Target, an acyl carrier protein from Morganellaceae: MSNILMKIRAFVIDDILKGNDSDISDDLNLGESGVLSSLAIMRLVSFVEDEFDILVGVSDPRTRFTTIREIERYVEEKLSGVKE

Starting design, a 94-residue minibinder: STEGQVEALRGRLERIVAFYRKLEPKDMSAAIQGRFAQDYLSLRFSLRKLEFEVMASGALTEAEKAGYKAQIQDLANQLQELLLEVEAKVAASN

Here is the predicted structure of the unmutated complex.
Amino acid sequence: MSNILMKIRAFVIDDILKGNDSDISDDLNLGESGVLSSLAIMRLVSFVEDEFDILVGVSDPRTRFTTIREIERYVEEKLSGVKE
Amino acid sequence: STEGQVEALRGRLERIVAFYRKLEPKDMSAAIQGRFAQDYLSLRFSLRKLEFEVMASGALTEAEKAGYKAQIQDLANQLQELLLEVEAKVAASN
Repeated sequence: MSNILMKIRAFVIDDILKGNDSDISDDLNLGESGVLSSLAIMRLVSFVEDEFDILVGVSDPRTRFTTIREIERYVEEKLSGVKE
Repeated sequence: STEGQVEALRGRLERIVAFYRKLEPKDMSAAIQGRFAQDYLSLRFSLRKLEFEVMASGALTEAEKAGYKAQIQDLANQLQELLLEVEAKVAASN
């Protein structure tokens, strides 16, 4: 379990879910499940940018912030400078 | 100029804040929420992009970088405060 993944999961559970549903799957689609409202996505973007010191593209949350695992992959890509 | 870029983003923030802060919970339609998300993400991106450019600048002193970074972070904090206010209005509209 990567440190990046653990930080993202903690934010989703503690900030977005207010400590509820600590058993949330890393592969649960956050938008489709209702966990991540369009407004909550904005807090998540700010968290990711600040925590990992990266720049998140304006359109990236729509396609990449789908599951906790996909967000972690996105962060790893940005930190490594791989792609795009 | 860097100063001009920061002031342009401050102006955008002020206009966004002015528009959304005066809305009441009953005004928080899905369309208004969608517009806010677009305004938020666009301004957030511009602020963060300018911050990276400032920190990478070869033309700014370290004192200037720190000053501009602080101003940009303050604007980002104000935008974040607006997001919380908007979320509270949406919650109250139920």

The site on the target runs from a helical patch of hydrophobic residues (L39, M42, V45), bordered by R43, S46, E49 and D50, to a loop spanning D53 to V58. Helix 2 of the binder reaches from target M42 to this loop, while helix 3 lies along target L39 to S46. All structures and effects on binding described here are computed, and none is measured.

## Variant 1: Y40F/S42T

Y40F/S42T is predicted to stabilize the complex and becomes the working design. On helix 2, position 40 loses its hydrogen bond to target S46 but keeps a ring against M42. Threonine's extra methyl turns a grazing contact with target V58 into packing. Either change could account for the gain.

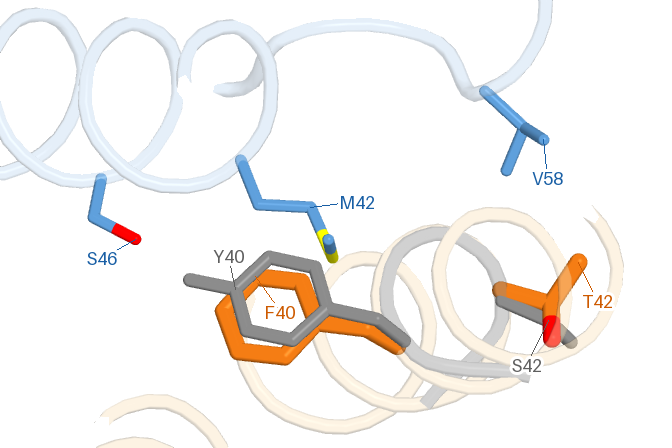
Y40F/S42T beside target M42, S46 and V58, with old side chains gray, new ones orange and target residues blue. In every panel, a dashed line is a polar contact in that particular model; the text follows the consensus of the predictions, so the two can differ.

## Variant 2: A37M/F40V

A37M/F40V comes out behind in the prediction. Methionine, also on helix 2, reaches target I41 as well as M42, and valine still meets M42, but binder F45 loses target V56. Removing the large ring at 40 may cost more than the longer side chain at 37 returns.

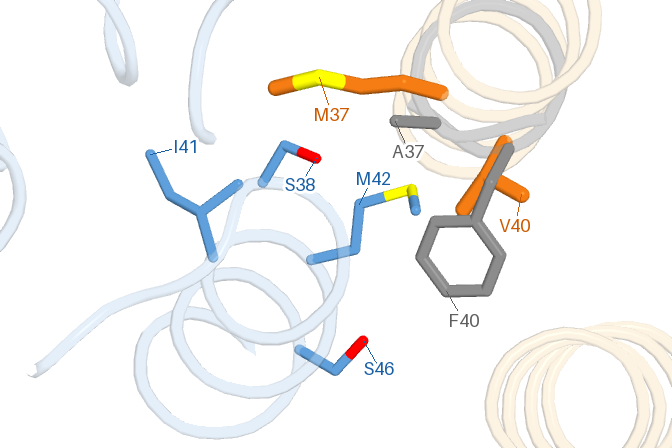
A37M/F40V with target S38, I41, M42 and S46.

## Variant 3: Q38E

Q38E leaves the prediction about level and is not kept. The glutamine only brushes target V58, and glutamate makes no lasting contact, so there seems to be little to lose at this edge of helix 2.

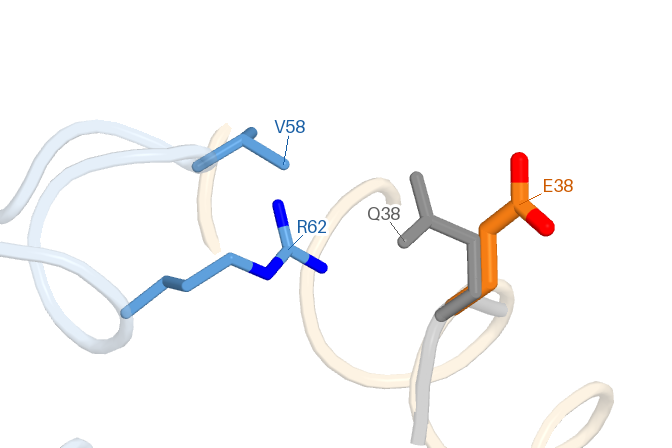
Q38E near target V58 and R62.

## Variant 4: R44K/K49N

R44K/K49N is predicted to destabilize the complex. Binder R44, on helix 2, forms salt bridges with target E49 and D50, whereas lysine holds only E49. Binder N49 settles against target L55. The lost bridge is a plausible cause, since arginine's broad charged group spans two acids more easily, but the changes are not tested separately.

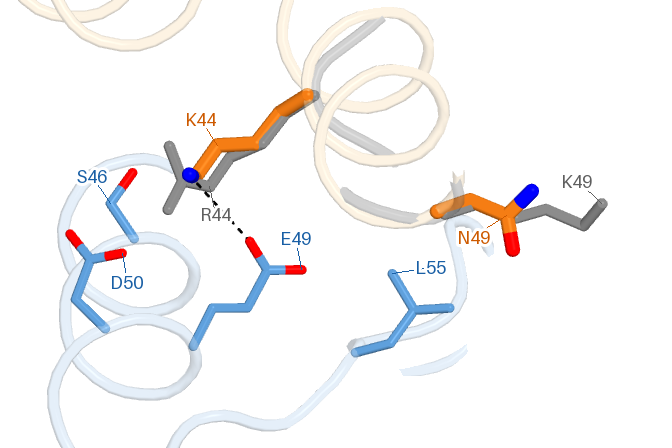
R44K/K49N with target S46, E49, D50 and L55.

## Variant 5: Q33S/F40L

With Q33S/F40L, the design falls behind in the prediction. Position 33 stays marginal, and leucine still touches target M42. However, binder F36 and A37 both lose M42, and binder L41 loses target V45, suggesting that the ring at 40 helps seat its neighbors.

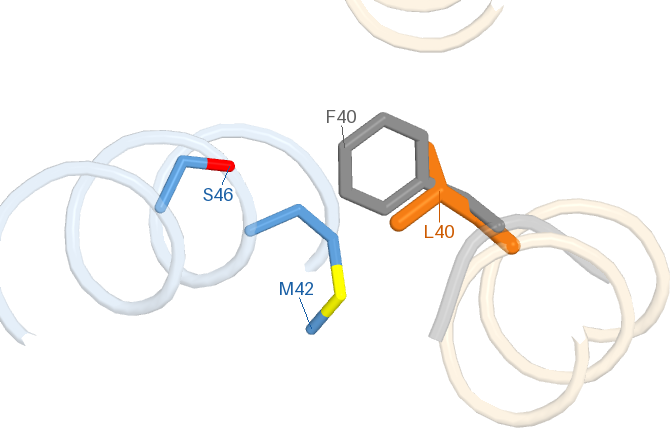
F40L beside target M42 and S46.

## Variant 6: F45Y

F45Y makes no clear difference to the prediction, and phenylalanine stays. Both rings lie along the target loop from L55 to V58, which apparently tolerates the added hydroxyl without making use of it.

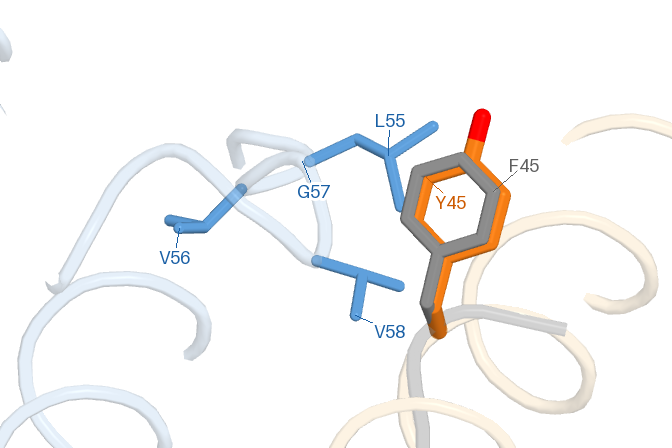
F45Y against target L55, V56, G57 and V58.

## Variant 7: F36P/R48P

F36P/R48P is predicted to destabilize the complex severely. In the working design, F36 covers target M42, while R48 pairs with target D53 and hydrogen-bonds to the backbone of E49 and I54. The variant cannot be placed reliably on the target. Proline lacks the backbone NH that a helix needs, so two of them probably disrupt helix 2.

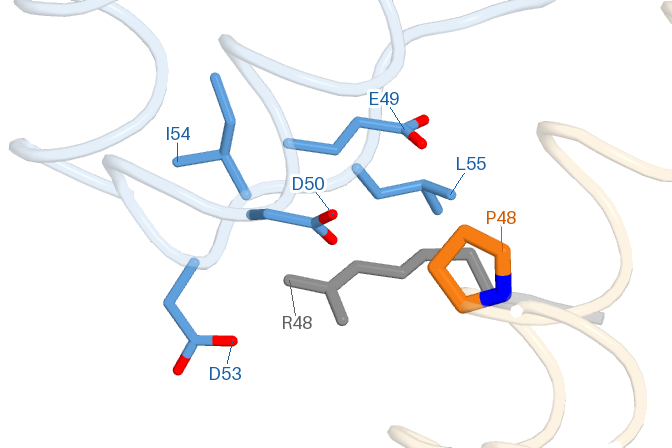
R48P laid onto the earlier design's pose, with target E49, D50, D53, I54 and L55.

## Variant 8: A37W

A37W comes out ahead in the prediction and is carried forward. Alanine reaches only target M42, but the indole spreads across S38, I41, M42, P61 and R62. Binder L41 shifts from target M42 and V45 to P61, and binder F36 and L83 pick up target L39. The larger side chain likely buries surface that alanine leaves open.

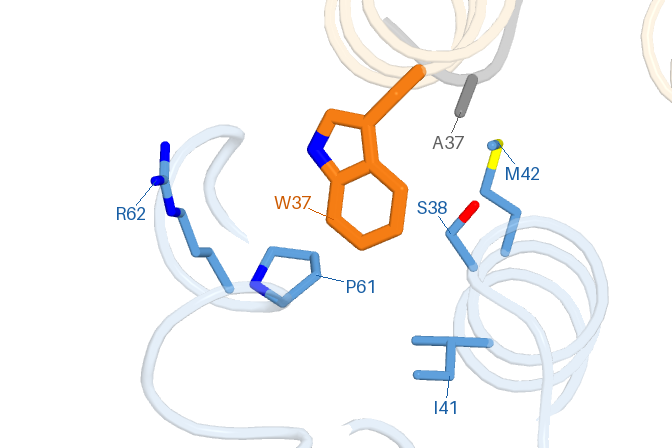
A37W among target S38, I41, M42, P61 and R62.

## Variant 9: W37V/F40V

The prediction puts W37V/F40V far behind. Each valine touches only target M42, so tryptophan's wider reach is gone. Binder L41 also loses target P61, and binder L83 and V86 lose target L39. Despite a new hydrogen bond from binder R44 to target S46, shrinking both side chains probably leaves the patch underfilled.

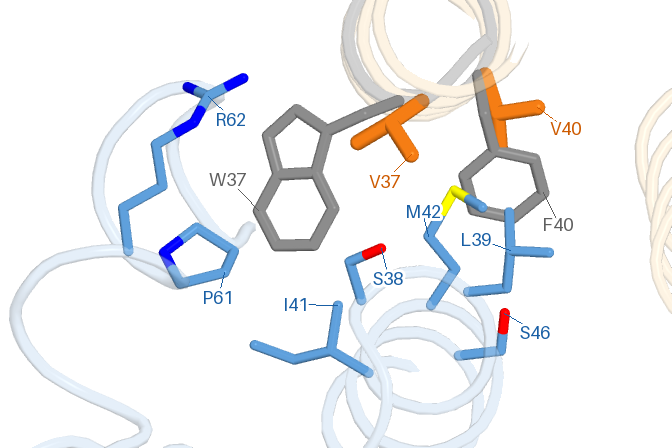
W37V/F40V with target S38, L39, I41, M42, S46, P61 and R62.

## Variant 10: Q73R

Q73R is essentially neutral in the prediction and is set aside. Neither side chain at this helix 3 position holds a contact with the target, so the added charge has no evident partner there.

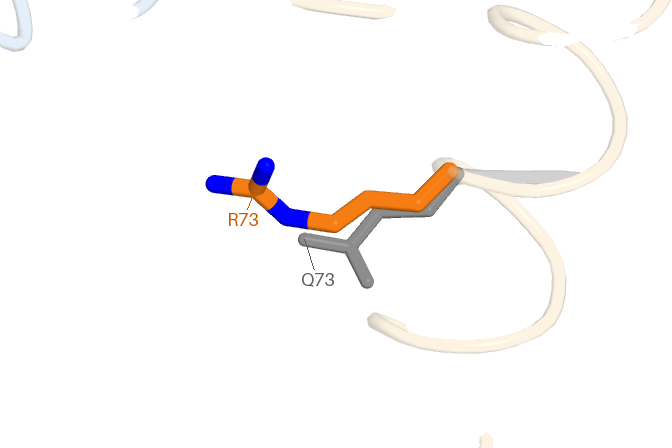
Q73R, with no target residue close enough to draw.

## Variant 11: L83Q

L83Q is predicted to destabilize the complex strongly. Leucine, on helix 3, rests against target L39, M42 and R43. Glutamine hydrogen-bonds to the L39 backbone but keeps only the M42 packing. Binder F36 and V86 also lose target L39, and binder E87 loses its packing against R43. A polar amide seems a poor replacement within this hydrophobic cluster.

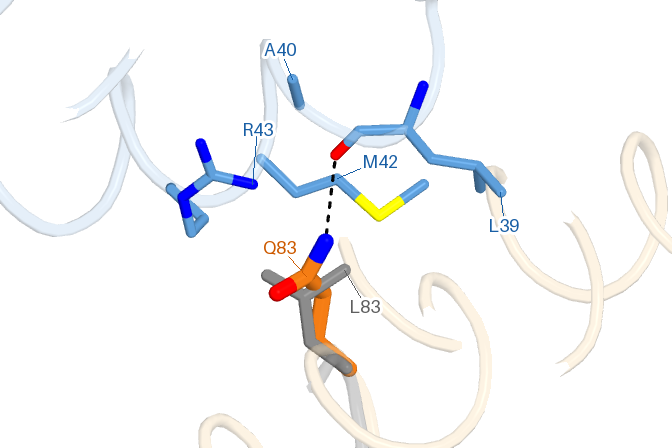
L83Q with target L39, A40, M42 and R43.

## Variant 12: Q38W

Q38W trails the working design in the prediction. Tryptophan packs against target V58, which glutamine only skims, so the contacts do not explain the setback.

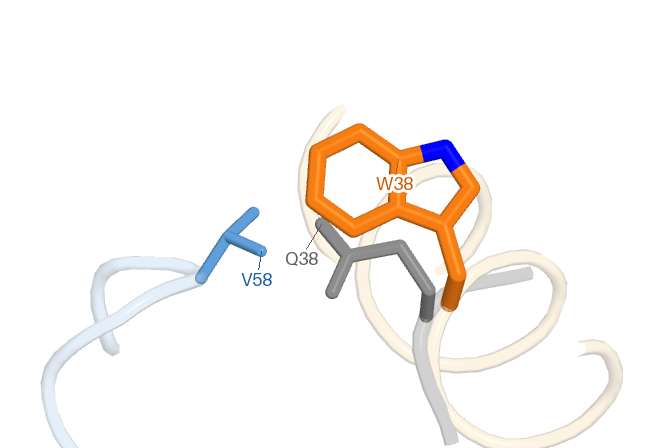
Q38W beside target V58.

## Variant 13: F40D/R44K

F40D/R44K comes out far behind in the prediction, with no dependable bound arrangement. It replaces the ring on target M42 with a charge and removes the arginine bridging target E49 and D50. Burying aspartate against methionine is likely costly, and lysine may add to the damage.

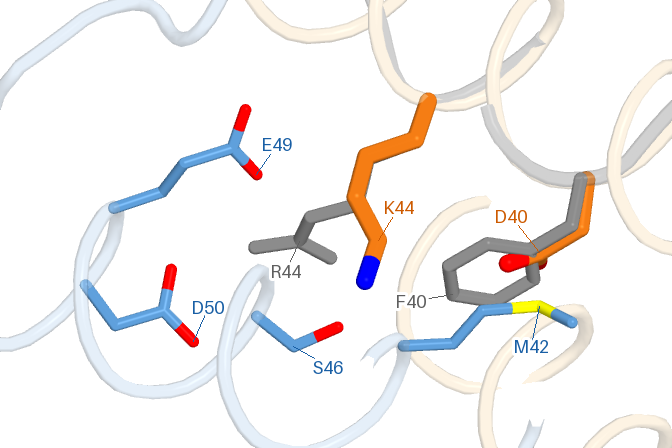
F40D/R44K laid onto the earlier design's pose, with target M42, S46, E49 and D50.

## Variant 14: W37I/A76L

W37I/A76L is predicted to stabilize the complex greatly, and both changes enter the working design. Isoleucine keeps target S38 and M42, gives up I41, P61 and R62, and adds L39. Binder L41 regains target M42 as F36 leaves it, binder L84 meets target R43, and binder R48 trades packing against target E49 for a salt bridge.

The compact isoleucine may let the helices seat better. Binder L76 has no persistent target contact, though it could support the fold from helix 3. Neither change can be credited alone.

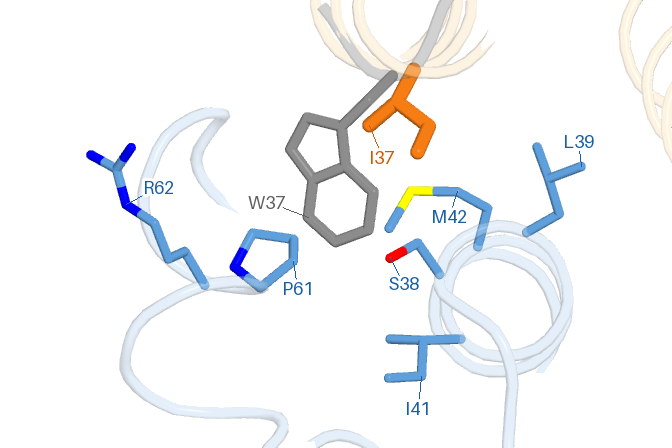
W37I with target S38, L39, I41, M42, P61 and R62.

## Variant 15: R48K

R48K finishes about even in the prediction and is not adopted. Arginine's salt bridges to target E49 and D53 and its backbone hydrogen bonds give way to a lysine bridge with target D50. Positive charge near this acidic stretch may matter more than the exact pairing.

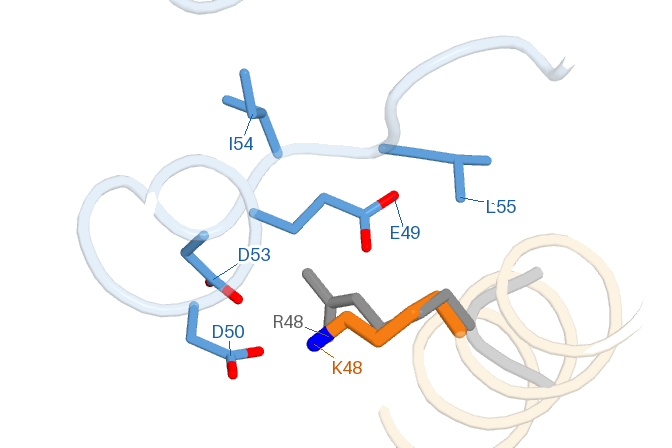
R48K with target E49, D50, D53, I54 and L55.

## Variant 16: L83Y

For L83Y, the prediction is a large destabilization of the complex. Tyrosine keeps leucine's packing partners and adds hydrogen bonds to target R43 and the L39 backbone. Helix 2 gains contacts with target M42, V45 and V56, but binder F36 and I37 lose target L39, and binder L41 loses P61. The bulky ring may force a poorer overall fit.

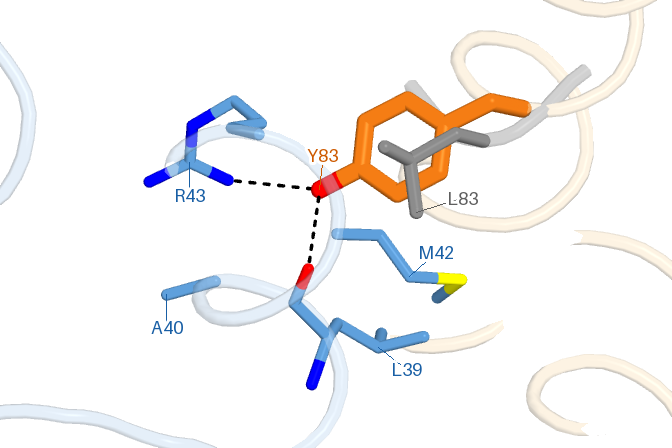
L83Y with target L39, A40, M42 and R43.

## The final design

The best design is variant 14, which carries A37I/Y40F/S42T/A76L relative to the start. It comes out far ahead of the start in the prediction, with a confidently modelled interface.

Final sequence: STEGQVEALRGRLERIVAFYRKLEPKDMSAAIQGRFIQDFLTLRFSLRKLEFEVMASGALTEAEKAGYKAQIQDLLNQLQELLLEVEAKVAASN

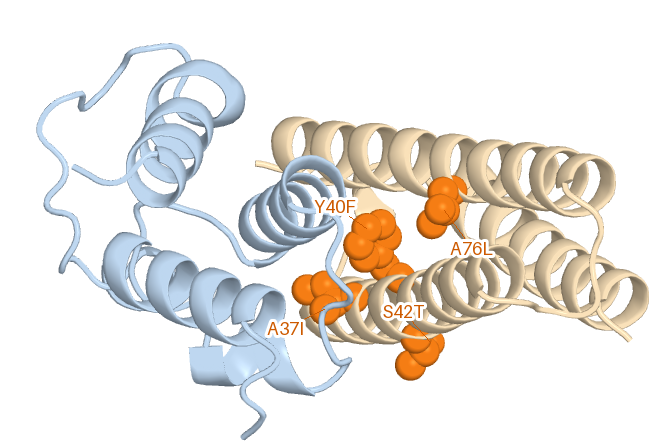
The whole final complex, with the target pale blue, the binder pale orange and side chains that differ from the start as orange spheres.

## What this target wants

The predictions favor closely fitted hydrophobic side chains around target L39 and M42. On the binder, that means phenylalanine at 40, leucine at 83 and a substantial nonpolar residue at 37, where tryptophan beats alanine and isoleucine does better still when paired with L76. Binder F36, L41, V86 and V90 complete this patch, while T42, F52 and an aromatic ring at 45 cover the target loop.

Around this core, the favored designs match the target's charges. Binder R44 bridges target E49 and D50, arginine or lysine at 48 faces the same acidic stretch, and binder E87 pairs with target R43.

The predictions argue against glutamine or tyrosine at 83, tryptophan at 38 and prolines in helix 2. Every variant without a ring at 40 also falls behind, though each carries a second change. Extra hydrogen bonds do not rescue any variant here that loosens the packing around target L39.